A helical minibinder against a Legionella Fic/DOC family protein

The surface that the binder covered on this Legionella Fic/DOC family protein was a patchwork of helices, strands and loops, where nonpolar side chains lay among charged groups and exposed backbone. The binder, a miniprotein of 67 residues, laid two helices across it.

The target sequence was: MLEIFDENHCFSAEDLCNIHELWLGDVYPFAGKYRTVNMEKAGFPFAPAINIAKLMVAFEKEYLSNYTPCHYTDLDELAYALGVVHVEFIIIHPFREGNGRTARLLADLMVMQAKKPPLNYTAIDQTQNPEGFSHYILAIHAGFTGDYSLISSIFKLLIEQSI

The binder started as: SEIEKLIDALEKILSVFAKRMKRYLKLFEESKEKGKLTPEDDAYFIKFINAMFKLFEDAMKRMAENQ

Every structure and outcome here was computed, reflecting a model's assessment of the interface, and none was measured. At each step a script edited the parent sequence, meaning the best design up to that point. Edits always refer to the binder.

1. Y44F, in the second helix, ranked about level with the parent sequence and was not kept. The tyrosine had rested against target N38, P45, F46 and P48 and hydrogen-bonded to the backbone of M39 and F46. Phenylalanine gave up that bonding but held its ring against much the same patch, while binder D41 gained a hydrogen bond to target N38. The hydroxyl therefore seemed dispensable.

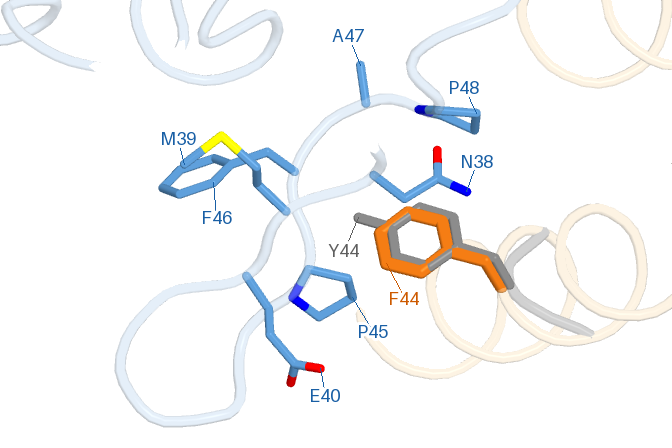
Y44F is shown with the old side chain in gray, the new one in orange, and target residues, including N38, M39, P45 and P48, in blue. Dashes in these pictures mark polar contacts in a single prediction; some don't hold up in repeat predictions, and the text doesn't count them.

2. L27E, in the first helix, was predicted to bind worse and was discarded. Leucine had nestled against target N51, K54 and L55, whereas glutamate touched only K54 and formed no salt bridge with it. Farther along the helix, binder I13 lost its hold on target G146 and D147. A charged group was probably a poor substitute for nonpolar packing here, even beside a lysine.

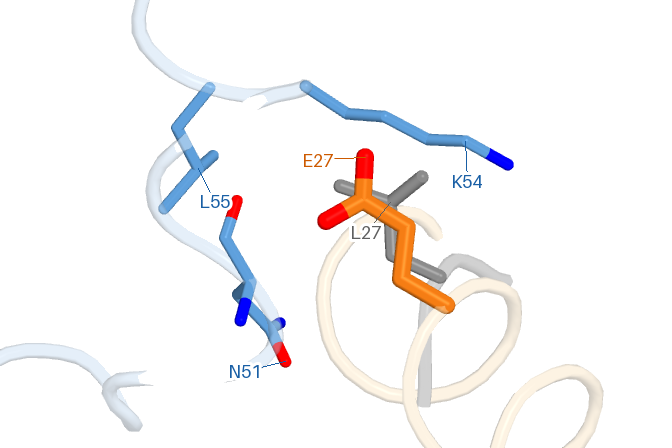
L27E is shown beside target N51, K54 and L55.

3. K47F, in the second helix, left predicted binding essentially unchanged, so the lysine stayed. Its salt bridge to target E40 gave way to a ring lying against E40 and P45. The added packing may have roughly repaid the loss of the charge pair.

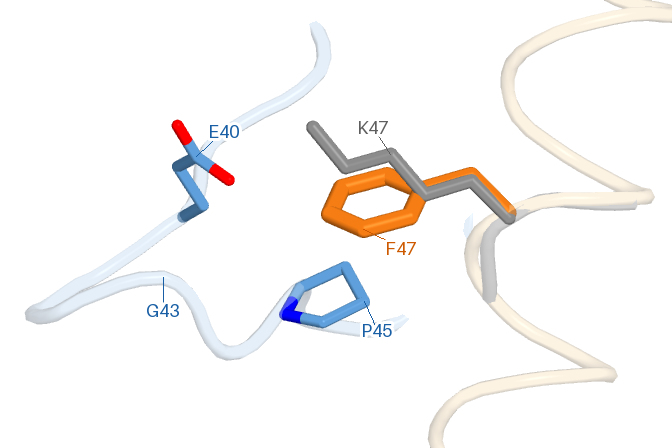
K47F appears with target E40, G43 and P45.

4. The calculation was indifferent to A51T, which was not adopted. Alanine and threonine both sat against target F44 and P45. This spot on the second helix apparently had room for a slightly larger side chain without rewarding it.

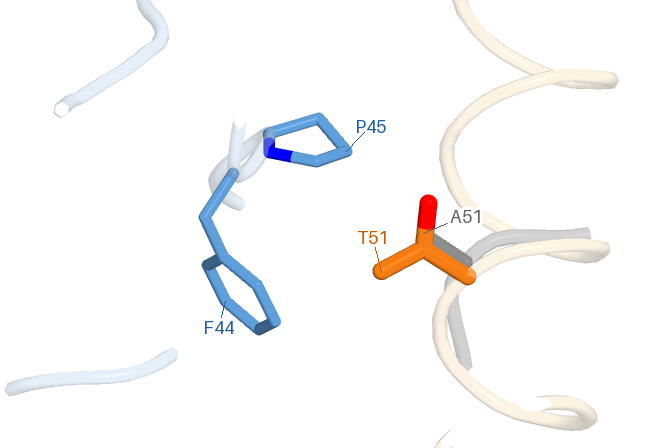
A51T is drawn next to target F44 and P45.

5. E30Q, in the first helix, ranked about the same, and the parent sequence stood. The salt bridge to target K54 became a hydrogen bond to the same lysine, suggesting that a neutral polar partner could serve as well as a charged one.

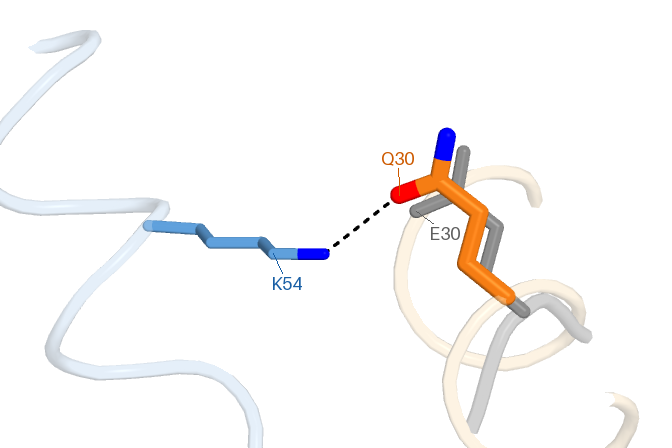
E30Q is shown with target K54.

6. Y44E brought a predicted loss and was dropped. Glutamate kept contact with target N38 alone, giving up the packing on P45, F46 and P48 along with the backbone hydrogen bonds. Since phenylalanine had managed without those bonds, the missing ring was the likelier cause. Flat aromatic faces generally pack well against prolines.

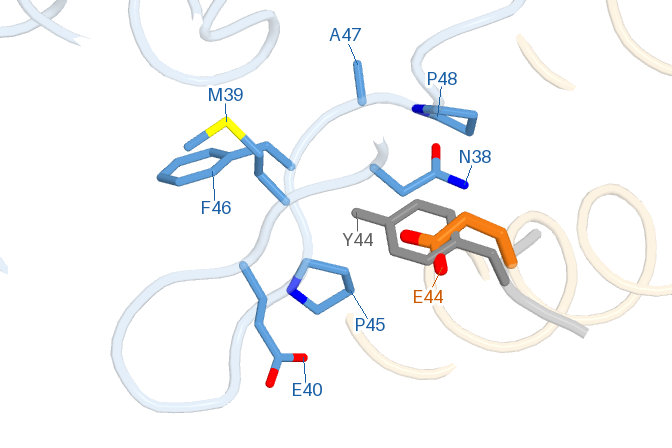
Y44E appears among target residues including N38, P45, F46 and P48.

7. F17W, in the first helix, made no clear difference to the ranking and was set aside. Tryptophan leaned on target T145 just as phenylalanine had, and its larger ring found no new partner.

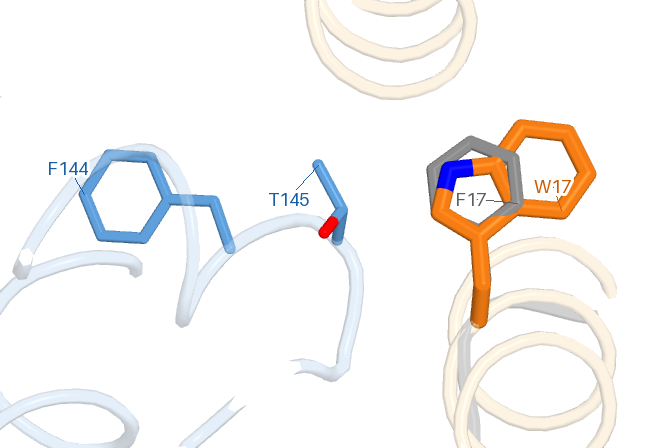
F17W is drawn near target F144 and T145.

8. M52W, in the second helix, was strongly disfavored by the calculation, so methionine remained. It had fitted against target I91 and F144, and tryptophan reached F44 as well. However, binder I13, V16 and R23 lost contact with target G146, Y148 and A58, respectively. The rigid, bulky ring may have disturbed the seating of the first helix, at a cost that the extra local contact could not repay.

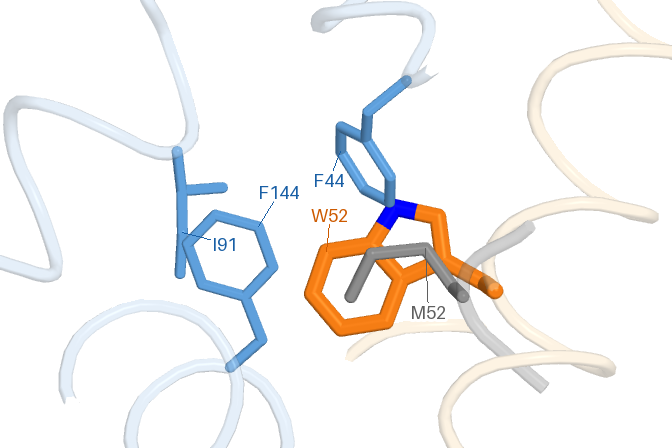
M52W is shown with target F44, I91 and F144.

9. F28Y ranked neither higher nor lower and was not retained. Either ring only grazed target N51 from the first helix, so the added hydroxyl presumably had little to act on.

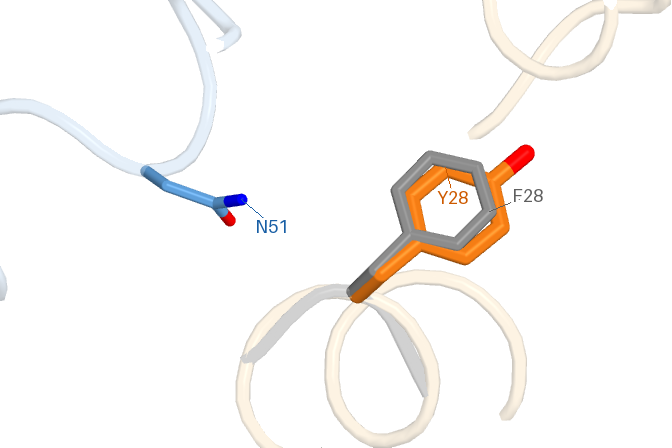
F28Y appears near target N51.

10. R20E and L37S together were predicted to diminish binding, and neither was kept. Binder R20 had formed a salt bridge with target E88, lain against I91, and hydrogen-bonded to Y148 and the backbone of F144. Glutamate found no lasting partner. In the binder's loop, serine scarcely reached target I50, where leucine had packed. Reversing a charge beside E88 was a plausible cause, but the paired edits could not be judged separately.

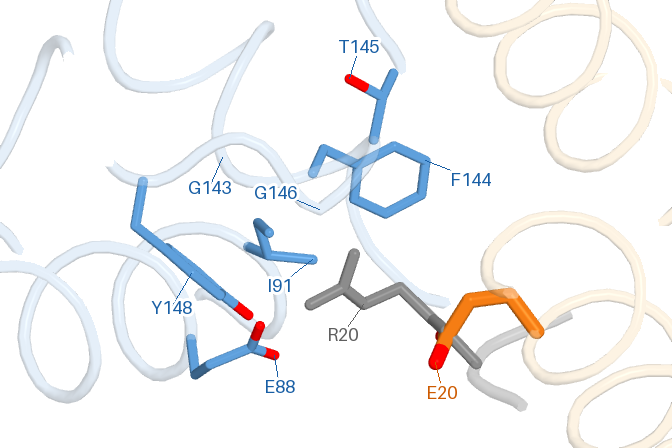
R20E is drawn with target residues including E88, I91, F144 and Y148.

11. F56Q, in the second helix, was predicted to bind better and entered the parent sequence. Phenylalanine had simply rested on target T145, whereas glutamine hydrogen-bonded to that residue's backbone. Exposed backbone offers polar groups that a phenyl ring cannot satisfy, which probably explained the preference for an amide.

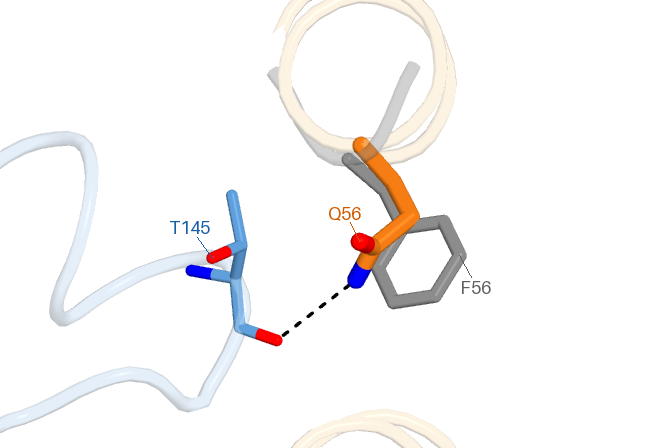
F56Q is shown beside target T145.

12. I13V, in the first helix, ranked on a par with the new parent sequence and was left out. Valine covered target G146 and D147 as isoleucine had, so the extra carbon seemed to contribute little.

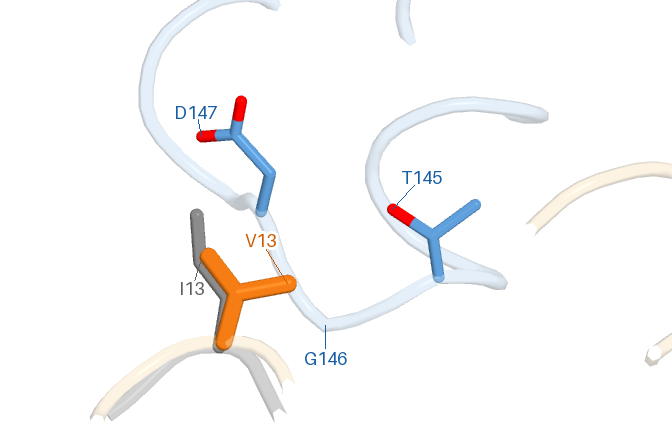
I13V appears with target T145, G146 and D147.

13. K19R with Q56L ranked lower, and the pair was discarded. Binder position 19 lost its salt bridge to target E62 despite keeping a positive charge, and position 56 lost its hydrogen bond to the backbone of target T145. Neither new side chain settled against the target. The result fitted a preference for glutamine at 56, although either edit could have contributed.

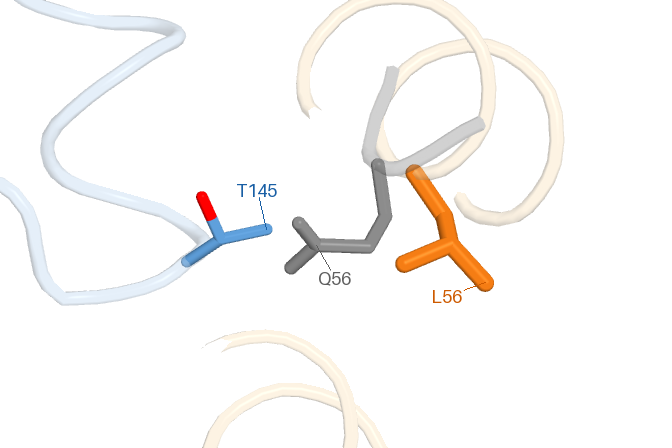
Q56L is drawn next to target T145.

14. I13M and R23K together had no appreciable effect on predicted binding and were not carried forward. Methionine added target T145 to the contacts with G146 and D147. Lysine preserved the arginine's packing on target L55 and salt bridge to E62 but no longer reached A58, while binder K19 lost its own bridge to E62. Small gains and losses may have cancelled.

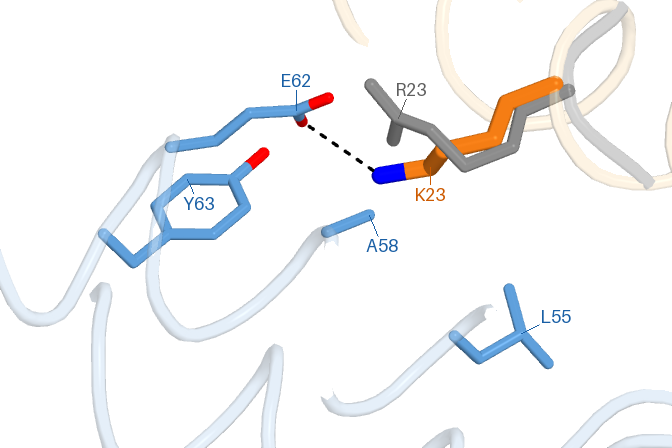
R23K is shown with target L55, A58, E62 and Y63.

15. The calculation disfavored Y44K, and tyrosine stayed. Like glutamate before it, lysine touched only target N38, and this time binder R23 also came away from target L55, A58 and E62. With either charge ranking lower and phenylalanine tolerated, the simplest inference was that this patch preferred a ring over its prolines.

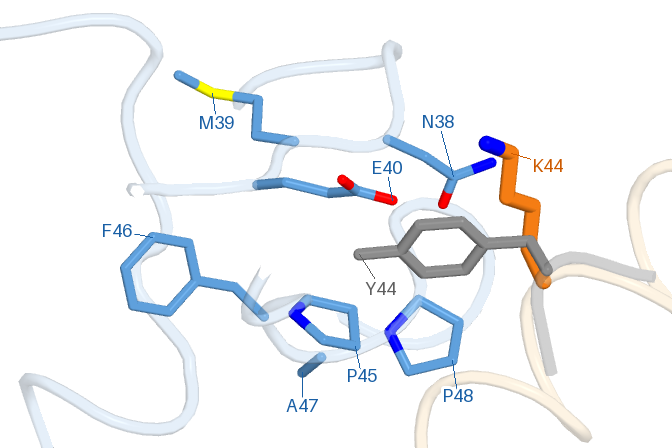
Y44K appears among target residues including N38, M39, P45 and P48.

16. L27I and K47Y together were predicted to boost binding, and both joined F56Q in the parent sequence. Isoleucine preserved leucine's packing on target N51, K54 and L55. Tyrosine replaced the salt bridge to target E40 with a hydrogen bond, lay against E40 and P45, and bonded to the backbone of G43. Elsewhere, binder R23 lost its salt bridge to target E62 and engaged Y63, while binder R20 lost its hydrogen bond to target Y148. Because K47F had been neutral, the tyrosine hydroxyl was an appealing explanation, but neither edit was tested alone.

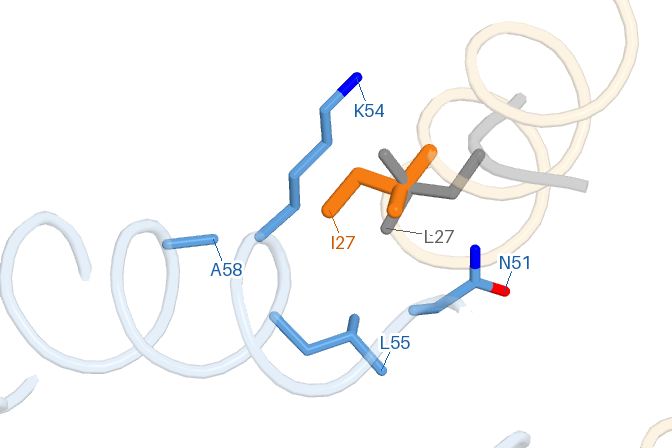
L27I is drawn with target N51, K54, L55 and A58.

17. I13V combined with S31K produced a large predicted loss and was rejected. In the parent sequence, I13 had covered target G146 and D147, and S31 had hydrogen-bonded to target N51. The edited binder could not be placed reliably on the target, leaving no new contacts to explain the result. I13V had been harmless in an earlier parent sequence, so suspicion fell on the long, charged lysine, though that remained an inference.

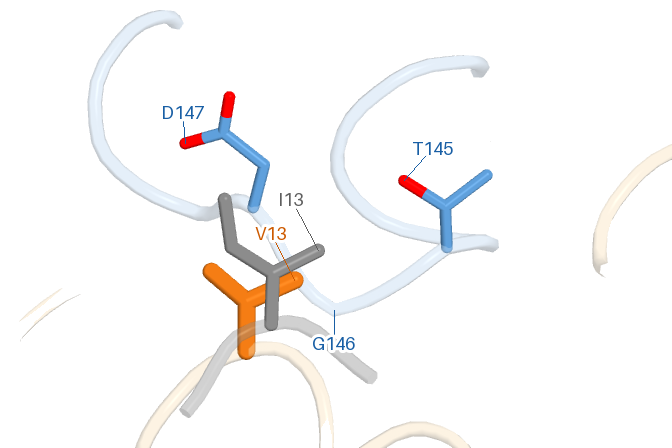
I13V is shown near target T145, G146 and D147.

18. V16R, in the first helix, ranked much like the parent sequence and was not taken up. Arginine kept valine's packing on target G146 and Y148 and added a hydrogen bond to the backbone of G146. Meanwhile, binder R23 lost a salt bridge to target E88, which may have offset the new bond.

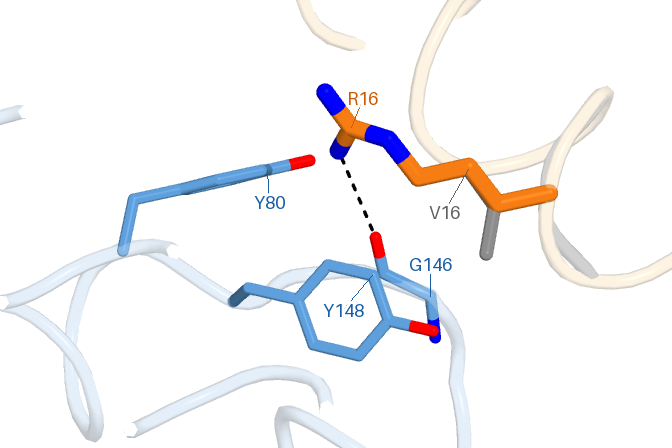
V16R appears with target Y80, G146 and Y148.

The best design overall was the one from step 16, carrying L27I, K47Y and F56Q. It ranked higher than the starting design, and its interface was predicted with confidence.

Its sequence was: SEIEKLIDALEKILSVFAKRMKRYLKIFEESKEKGKLTPEDDAYFIYFINAMFKLQEDAMKRMAENQ

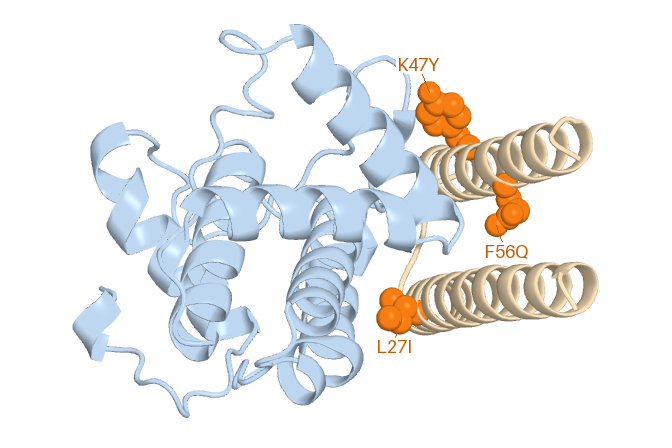
The whole final complex is shown with the target in pale blue, the binder in pale orange, and the side chains that differ from the start as orange spheres.

So what did this target want from a binder? On the binder's second helix, the predictions favored an aromatic ring at 44, either tyrosine or phenylalanine, over target P45 and P48. At 52 they preferred flexible methionine to tryptophan against target F44, I91 and F144. Binder F48 and L55 extended this nonpolar face, although neither was edited, and position 51 accepted alanine or threonine. Around that face, the favored designs offered hydrogen bonds to exposed target backbone, from glutamine at 56 to T145 and from tyrosine at 47 to G43, the latter tested only alongside L27I.

On the first helix, the predictions favored an aliphatic side chain at 27, leucine or isoleucine, against target N51, K54 and L55. The best design also kept binder K19, R20 and R23 facing the target's acidic E62 and E88, with L37 in the binder's loop covering target I50, though these positions were probed only in paired edits. Binder positions 13, 16, 17, 28 and 30 tolerated the single edits tried there without a predicted gain.

The calculations argued against a charge of either sign at 44, glutamate at 27 and, most strongly among single edits, tryptophan at 52. Less certainly, because they came in pairs, they cautioned against R20E with L37S, K19R with Q56L, and S31K with I13V. Overall, they favored covering the target's nonpolar patches without crowding them, and meeting its exposed backbone with side chains able to form hydrogen bonds.